Researcher: The target is a LysR-family helix-turn-helix regulatory protein from Variovorax: MHQMNSMDMNLLAALDALLSTGSVSAAAERMHLSAPAMSHTLARIREALGDSVLVRAGRKLIPTPRAQAMREPLRRLMADALLLM

The starting antibody Fv, with heavy (HC) and light (LC) chains each numbered sequentially, is: VH: DVQLQESGPSLVKPSQTLSLTCSVTGDLVDEDLYSWIRKFPGNRLEYMGYVDDDGDTTYNPSLKSRISITRDTSKNQYYLDLNSVTTEDTATYYCANGAMDYWGQGTLVTVSA VL: DIVLTQSPATLSVTPGNSVSLSCRASQSVGSFLHWYQQKSHESPRLLIKYASERASGIPSRFRGRGRGTRFRLSINSVETEDFGMYFCQQFRTDPVTFGGGTKLEIK

Predicted structure:
Amino acid sequence: MHQMNSMDMNLLAALDALLSTGSVSAAAERMHLSAPAMSHTLARIREALGDSVLVRAGRKLIPTPRAQAMREPLRRLMADALLLM
Amino acid sequence: DVQLQESGPSLVKPSQTLSLTCSVTGDLVDEDLYSWIRKFPGNRLEYMGYVDDDGDTTYNPSLKSRISITRDTSKNQYYLDLNSVTTEDTATYYCANGAMDYWGQGTLVTVSA
Amino acid sequence: DIVLTQSPATLSVTPGNSVSLSCRASQSVGSFLHWYQQKSHESPRLLIKYASERASGIPSRFRGRGRGTRFRLSINSVETEDFGMYFCQQFRTDPVTFGGGTKLEIK
């Protein structure tokens, strides 16, 4: 269905920030990147997952069903990665 | 596929405001960041600024007192206003999506008396 | 602002030969650097993403490398459709900036 071949820890960290904030600009701030850099990163994540990840719902961007299902596993992965550091 | 198309006047007089529209299809203008870029005679590119998914704008500091980028989500369009133009603002103006893998075809704007 | 310096400004080449274009950043941009091609009367076309990843549909003769402050774009066996302008762009830090470009022309 989708390919994880090009996903790395940096893309996963960015995905976590995007899903946690629901905003490209807020995720960029959290990751200390420009908003253009985060927009490029989102495009890269969309291509890797074959999924839109975030979609407009009224005034907010919300996760797709697939992205929503990934939130808790991804949060645990990121927390575990921080412990190793 | 995402498509972008610039529209607006091709000739603007000095001291006036240059106003351009970018029409977007295949994506929603408020689901991503959207940019304006211009190319001067002599092939120099300048990134002018963007409106992000939250509707907030960031401008190149060289232009921030003269530039305004706005959008209309009901028309799926975003706009460039550049105030107090001079002949040095003569350029081809492009709109582009946030990943900058989709660009409009560009519109030449000449600033001349 | 991060200044991107491209060299050479003009590069003349006979089709079939290989070339290398340089882009140097005034401070580190990590891998947040793209390469664009622009032919006469066309919009810029994204060639290389993140310093080294070819964009969709880009022939394998285009290859990017580099990280930090020094980047190169290589074109193996230049074809006649490759002539035009080449720009690097950093997007690590606002404002986004472009290099001054390298003109690739027929010798």
């Amino acid at each position: 269905m989708h390919q994880m071949n090009s996903m790395d820890m940096n893309l996963l960290a960015a995905l976590d920030a995007l899903l946690s904030t629901g905003s490209v600009s807020a995720a960029a701030e959290r990751m200390h990147l420009s908003a253009p850099a985060m927009s490029h990163t989102l495009a890269r994540i969309r291509e890797a997952l074959g999924d839109s990840v975030l979609v407009r719902a009224g005034r907010k961007l919300i996760p797709t069903p697939r992205a929503q299902a990934m939130r808790e596993p991804l949060r645990r992965l990121m927390a575990d990665a921080l412990l190793l550091m | 596929d995402v498509q972008l198309q610039e529209s607006g006047p091709s000739l603007v007089k000095p001291s006036q405001t240059l106003s351009l529209t970018c029409s977007v299809t295949g994506d929603l203008v408020d689901e991503d960041l959207y940019s304006w870029i211009r190319k001067f005679p002599g092939n120099r590119l300048e990134y002018m600024g963007y409106v992000d998914d939250d509707g907030d704008t960031t401008y190149n500091p060289s232009l921030k007192s003269r530039i305004s980028i706005t959008r209309d989500t009901s028309k799926n369009q975003y706009y460039l206003d550049l105030n107090s133009v001079t002949t040095e603002d003569t350029a081809t103006y492009y709109c582009a999506n946030g990943a900058m893998d989709y660009w409009g075809q560009g519109t030449l704007v000449t600033v001349s008396a | 602002d991060i200044v991107l310096t491209q060299s050479p400004a003009t590069l003349s080449v006979t089709p079939g030969n290989s070339v290398s274009l340089s882009c140097r950043a005034s401070q580190s941009v990590g891998s947040f650097l793209h390469w664009y091609q622009q032919k006469s009367h066309e919009s810029p076309r994204l060639l290389i993403k993140y310093a080294s990843e070819r964009a969709s549909g880009i022939p394998s003769r285009f290859r990017g490398r580099g990280r930090g402050t020094r980047f190169r774009l290589s074109i193996n066996s230049v074809e006649t459709e490759d002539f035009g302008m080449y720009f690097c762009q950093q997007f690590r830090t606002d404002p986004v900036t472009f290099g001054g470009g390298t003109k690739l022309e027929i010798k």

Where do they meet?

Modeller: The site spans target residues Ser23 to Ser25, the His32 to Ser34 loop, a helix from Ala35 to Arg44, and strand residues Arg56 and Leu61. Below, antibody residues carry HC or LC, and unlabelled partners are the target's. All structures and binding changes are computed, not measured.

Researcher: The first trial combines HC Asp30Ala, Leu33Gln and Gly98Gln. Asp30 forms a salt bridge with Arg56, Leu33 rests on Ala35 and Pro36, and the Gly98 backbone hydrogen-bonds to His40. What happens?

Modeller: Predicted affinity increases, making this the baseline, the best design so far. HC Gln33 hydrogen-bonds to Ser39, and HC Gln98 lies against it. HC Ala30 loses steady contact, but HC Asp53 takes over the Arg56 bridge, perhaps compensating. No substitution can be credited alone.

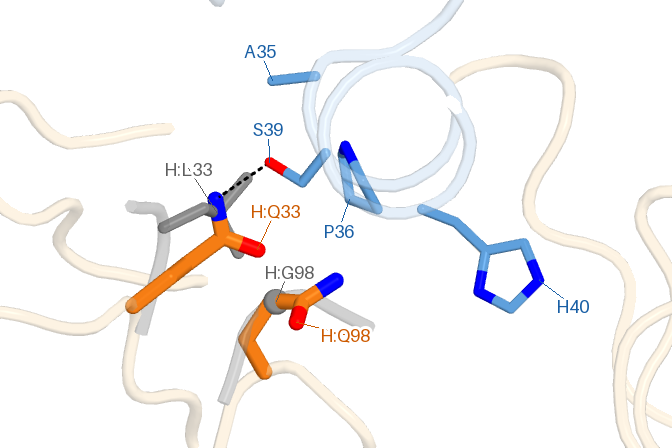
HC Leu33Gln and Gly98Gln near Ala35, Pro36, Ser39 and His40, with old side chains gray, new ones orange and target residues blue. Here and below, any dashes link polar atoms that lie close in one sampled model; the text counts only contacts that most of the models share.

Researcher: LC Phe32 sits against Leu33 and Ala37. What about Phe32Trp?

Modeller: It is expected to hurt. Tryptophan touches the same pair, so the contacts offer no explanation; its larger ring may fit less comfortably.

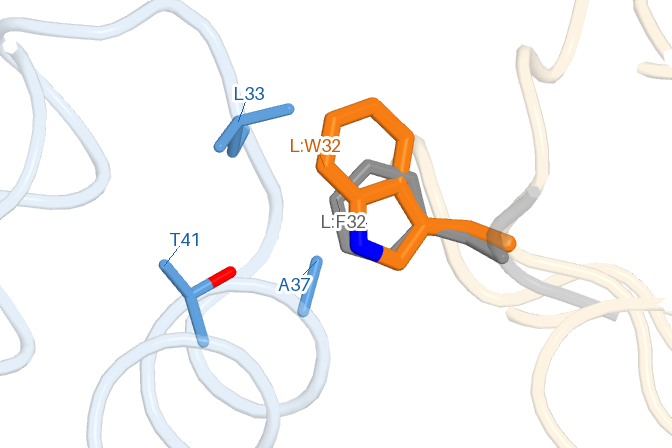
LC Phe32Trp beside Leu33, Ala37 and Thr41.

Researcher: Next come HC Asp54Asn with LC Phe91Lys and Thr93Leu. Asp54 now bonds to Arg56 and Arg59, Phe91 covers Pro36, Ala37 and His40, and Thr93 grazes Ser34.

Modeller: This is a far poorer predicted binder, with no reliable placement on the target. Burying a lysine charge where a ring sat could be costly, though that is unproven.

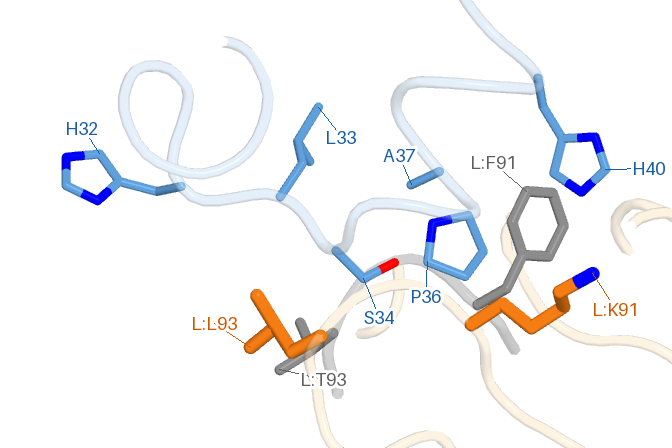
LC Phe91Lys and Thr93Leu around Ser34, Pro36, Ala37 and His40.

Researcher: And HC Asp54Leu with LC Phe32Ile and Phe91Leu, replacing that acid and both rings on Ala37?

Modeller: The modelled interaction gets much weaker. HC Leu54 meets Arg59, Lys60 and Leu61, but LC Ile32 scarcely reaches its partners, and LC Leu91 keeps only a backbone bond to Ser34. Smaller branched side chains probably cover the helix poorly.

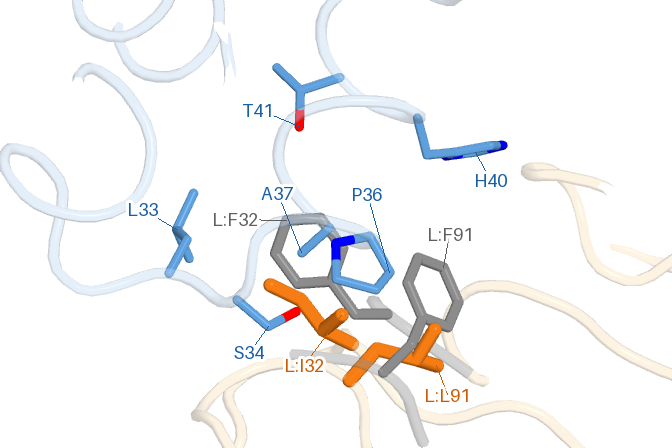
LC Phe91Leu and Phe32Ile near Leu33, Pro36, Ala37 and His40.

Researcher: What about HC Gln33Leu, Asp54Glu and Asp101Glu? Gln33 bonds to Ser39, Asp54 to the two arginines, and Asp101 has no lasting contact.

Modeller: Together they are expected to enhance affinity, and they enter the baseline. HC Leu33 returns to Ala35 and Pro36, HC Glu54 hydrogen-bonds to Ser23 and Ser25, and HC Glu101 stays clear. Nonpolar packing and a carboxylate accepting serine hydroxyl bonds are both plausible contributors.

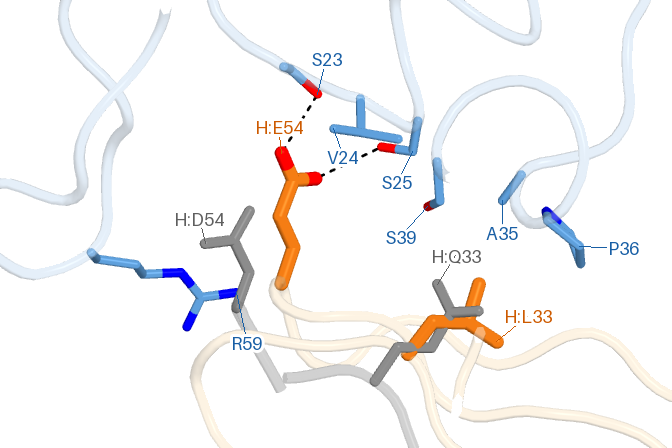
HC Asp54Glu and Gln33Leu near Ser23, Ser25, Ala35 and Pro36.

Researcher: How does LC Phe91Trp fare, enlarging the ring over Pro36, Ala37 and His40?

Modeller: Predicted affinity decreases. Tryptophan keeps those contacts, but neighbouring LC Phe32 loses Leu33, which suggests crowding.

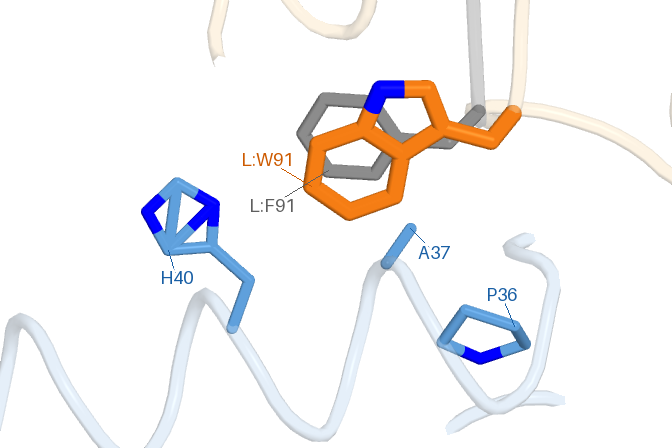
LC Phe91Trp beside Pro36, Ala37 and His40.

Researcher: LC Asp94 rests against Ser34. What does Asp94Thr do?

Modeller: It is expected to hurt considerably. Threonine only brushes Ser34. Aspartate's charge may suit the start of the helix, where backbone amides favor anions.

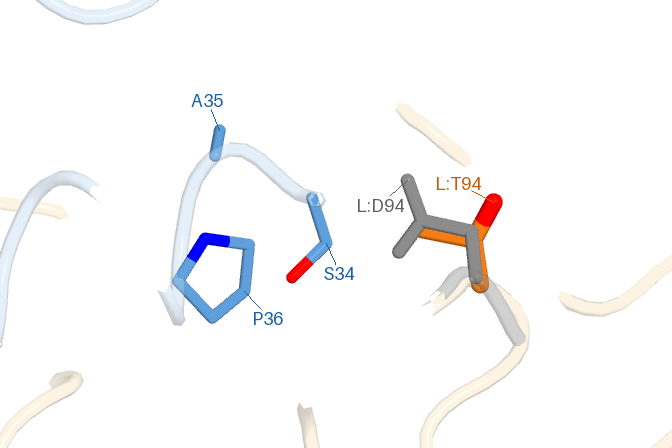
LC Asp94Thr near Ser34, Ala35 and Pro36.

Researcher: Now HC Tyr50Trp with LC Tyr50Gln and Phe91His. The HC tyrosine lies on Ala35 and Pro36, the LC tyrosine on His40 and Arg44, and Phe91 on Pro36, Ala37 and His40.

Modeller: Predicted affinity drops sharply. Both new residues at position 50 keep their partners, while LC His91 loses His40. A smaller, more polar ring may serve poorly there, but the causes are inseparable.

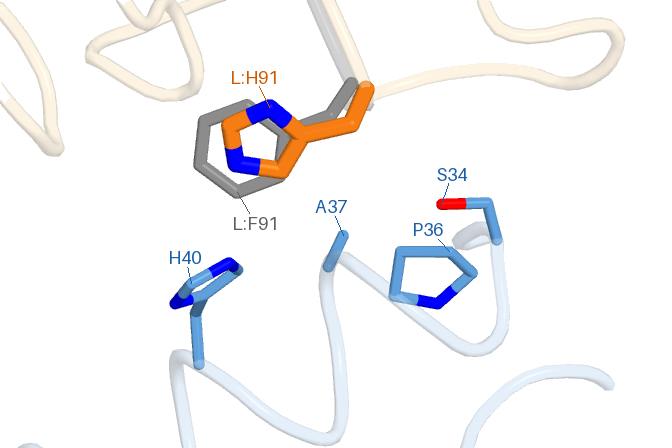
LC Phe91His near Ser34, Pro36, Ala37 and His40.

Researcher: And LC Thr93Ser, where threonine just grazes Ser34?

Modeller: Predicted affinity is essentially unchanged, so the baseline stays. Serine is equally peripheral, suggesting the methyl group contributes little.

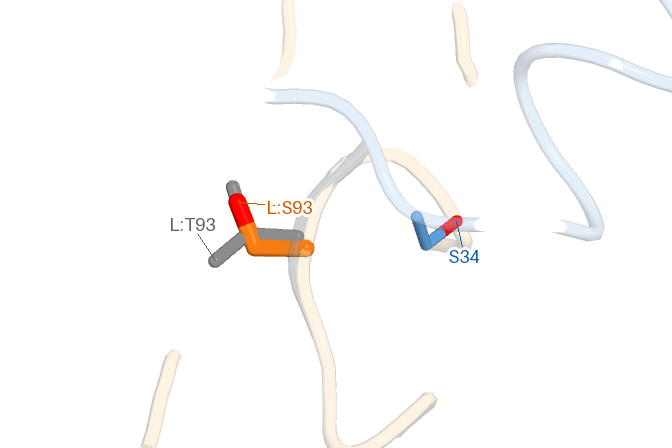
LC Thr93Ser beside Ser34.

Researcher: Next are HC Leu33Ile and Tyr50Pro with LC Phe91Met. All three current residues touch Pro36.

Modeller: The modelled interaction gets far weaker. HC Ile33 holds its contacts, but HC Pro50 has no steady ones, and LC Met91 loses Ala37 and His40. Removing two rings probably dismantles the enclosure around Pro36.

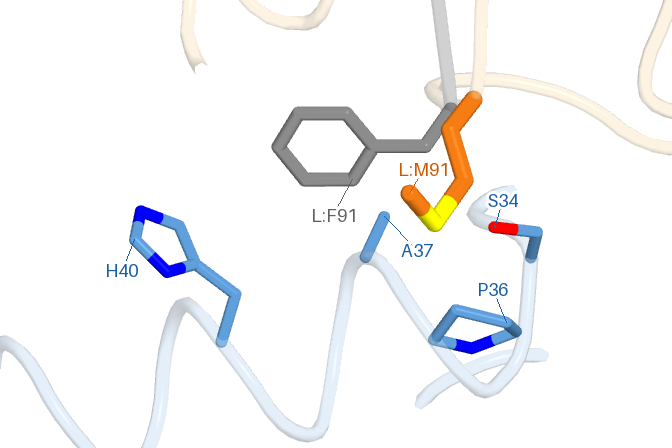
LC Phe91Met near Ser34, Pro36, Ala37 and His40.

Researcher: What of LC Phe32Leu alone, at the Leu33 and Ala37 contact?

Modeller: It is expected to reduce affinity greatly. Leucine hardly reaches either residue. Since tryptophan also falls short, phenylalanine's size and shape seem to matter beyond hydrophobicity.

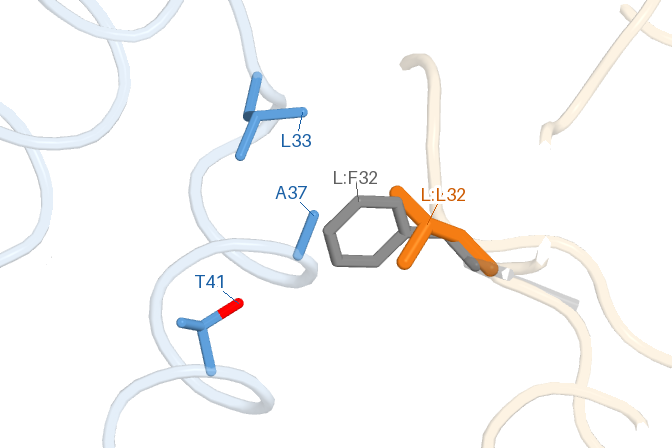
LC Phe32Leu beside Leu33, Ala37 and Thr41.

Researcher: HC Asp53 forms the salt bridge with Arg56. How does Asp53Tyr compare?

Modeller: Predicted affinity holds about level, and the baseline is kept. Tyrosine lies against Val24, hydrogen-bonds to Ser39 and reaches Arg56 through its backbone. HC Glu31 picks up the salt bridge, so gains may offset losses.

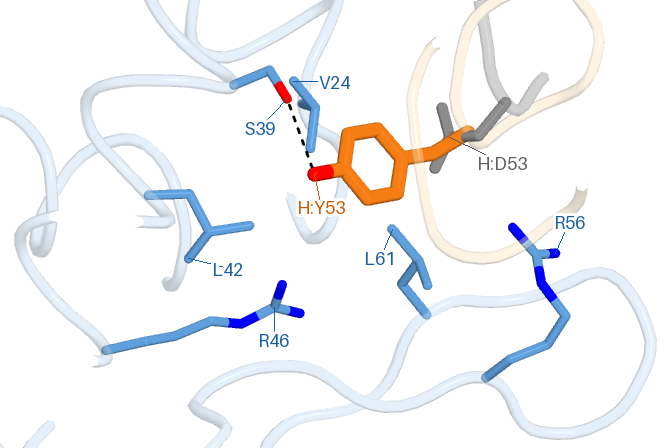
HC Asp53Tyr near Val24, Ser39 and Arg56.

Researcher: Then HC Tyr34Trp and Gln98Gly with LC Phe32Tyr? Tyr34 has no stable contact, Gln98 lies against Ser39, and Phe32 against Leu33 and Ala37.

Modeller: That is a much poorer predicted binder. HC Trp34 stays out of contact, LC Tyr32 keeps both partners, and HC Gly98 only skims the helix. Lost glutamine packing may contribute, as may the lost HC Asp53 salt bridge.

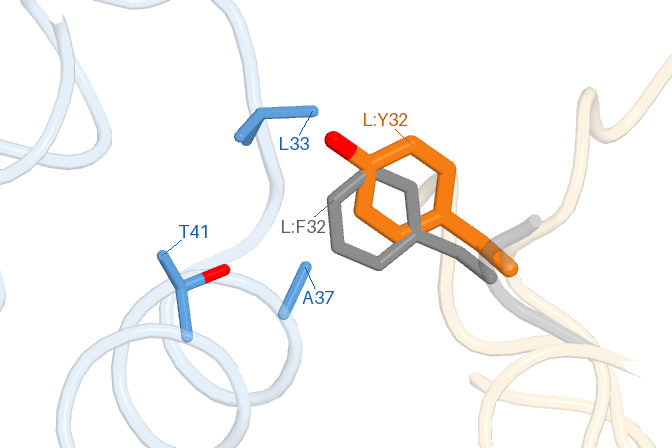
LC Phe32Tyr beside Leu33, Ala37 and Thr41.

Researcher: Consider LC Tyr50His, Arg92Asn and Asp94Tyr. Tyr50 touches His40 and Arg44, Arg92 touches Leu33 and bonds backbone to backbone with Ser34, and Asp94 touches Ser34.

Modeller: Predicted affinity falls steeply. No dependable bound arrangement emerges, so the contacts cannot explain why.

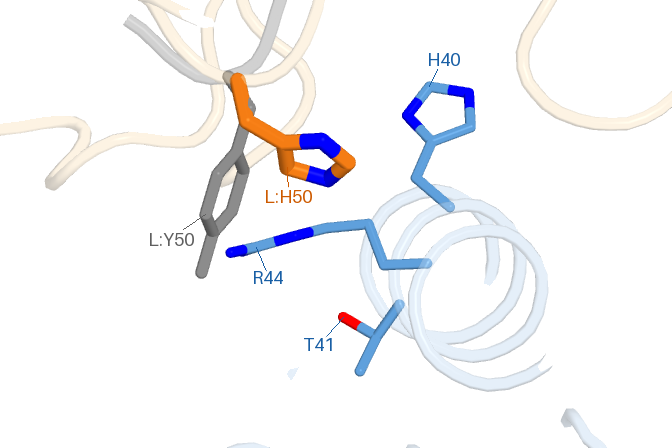
LC Tyr50His near His40, Thr41 and Arg44.

Researcher: And HC Glu54Asn with LC Arg92Ser and Asp94His? Glu54 bonds to Ser23 and Ser25, while the other two hold Leu33 and Ser34.

Modeller: The modelled interaction weakens greatly. HC Asn54 loses both serine bonds, LC Ser92 loses Leu33, and LC His94 barely meets Ser34. Any of these losses could matter.

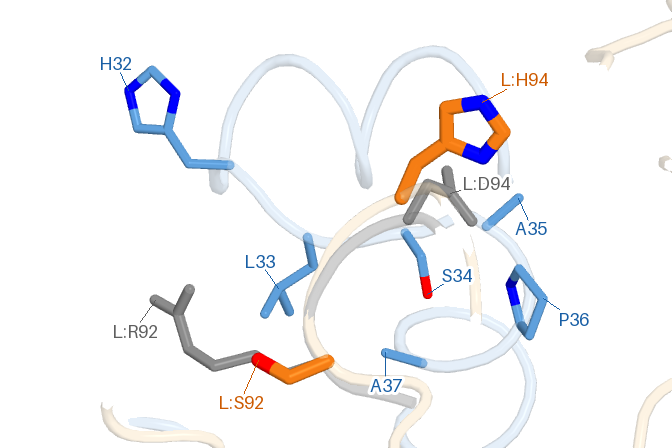
LC Arg92Ser and Asp94His near Leu33 and Ser34.

Researcher: What does LC Arg92Leu do alone, where arginine leans on Leu33?

Modeller: It is expected to hurt badly. The Ser34 backbone bond survives, but Leu33 packing disappears, as it does with serine. Arginine's long side chain probably supplies the reach.

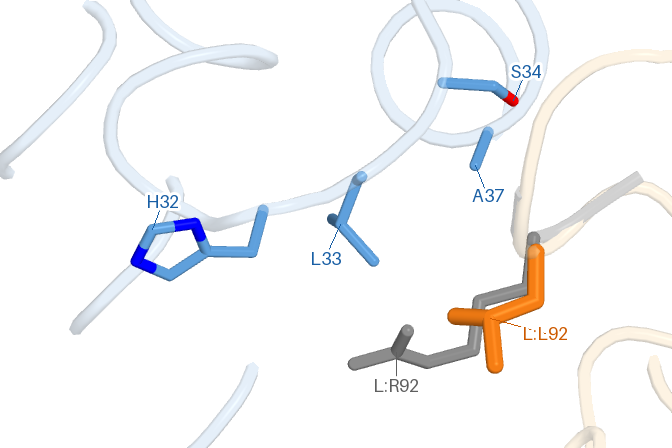
LC Arg92Leu near His32, Leu33 and Ser34.

Researcher: How about LC Tyr50Asp, replacing the ring on His40 and Arg44?

Modeller: This is a better predicted binder and becomes the baseline. Aspartate gives up Arg44 packing but still touches His40 and now hydrogen-bonds to it. A carboxylate likely complements this histidine and its basic surroundings.

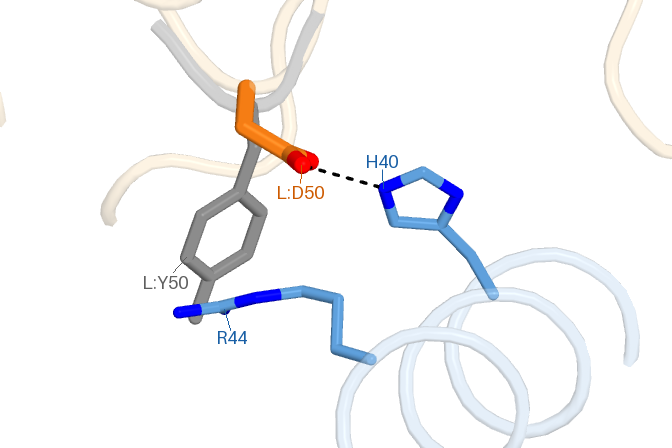
LC Tyr50Asp beside His40 and Arg44.

Researcher: Then HC Ala30Ser with LC Asp50Tyr and Thr93Ser? Asp50 bonds to His40, while Ala30 and Thr93 graze Arg56 and Ser34, respectively.

Modeller: Predicted affinity decreases. Both serines remain marginal, and LC Tyr50 regains Arg44 but loses the His40 hydrogen bond. That reversal is the likeliest cause, given the previous trial.

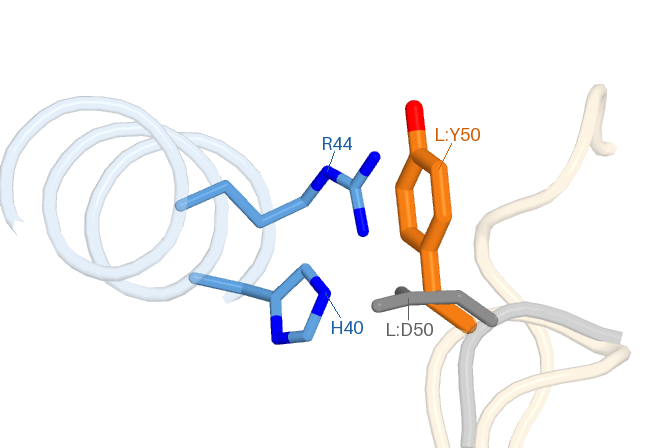
LC Asp50Tyr beside His40 and Arg44.

Researcher: Which design is best overall?

Modeller: The one carrying HC Asp30Ala, Asp54Glu, Gly98Gln and Asp101Glu with LC Tyr50Asp. It has a confidently modelled interface and is a far better predicted binder than the start: VH: DVQLQESGPSLVKPSQTLSLTCSVTGDLVAEDLYSWIRKFPGNRLEYMGYVDDEGDTTYNPSLKSRISITRDTSKNQYYLDLNSVTTEDTATYYCANQAMEYWGQGTLVTVSA VL: DIVLTQSPATLSVTPGNSVSLSCRASQSVGSFLHWYQQKSHESPRLLIKDASERASGIPSRFRGRGRGTRFRLSINSVETEDFGMYFCQQFRTDPVTFGGGTKLEIK

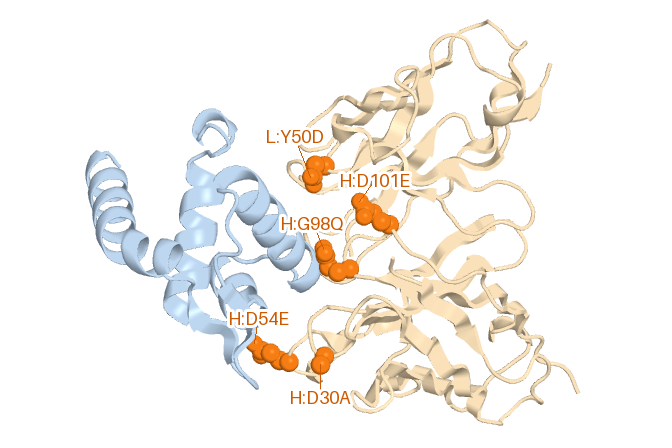
The final complex, with the target pale blue, the binder pale orange and side chains differing from the start as orange spheres.

Researcher: What does this target want from a binder?

Modeller: The predictions favor close packing around Leu33 and Ala35 to Ala37, supplied by phenylalanines at LC 32 and 91, LC Arg92, and HC Leu33 and Tyr50. They also favor acids at the edges: LC Asp50 for His40, LC Asp94 for Ser34 and, on evidence from combined substitutions, HC Glu54 for Ser23 and Ser25. HC Gln98, also never tested alone, meets Pro36 and Ser39. HC 53 accepts aspartate or tyrosine, and LC 93 threonine or serine. The predictions argue against enlarging or shrinking either phenylalanine, shortening LC Arg92, or removing the acid at LC 94.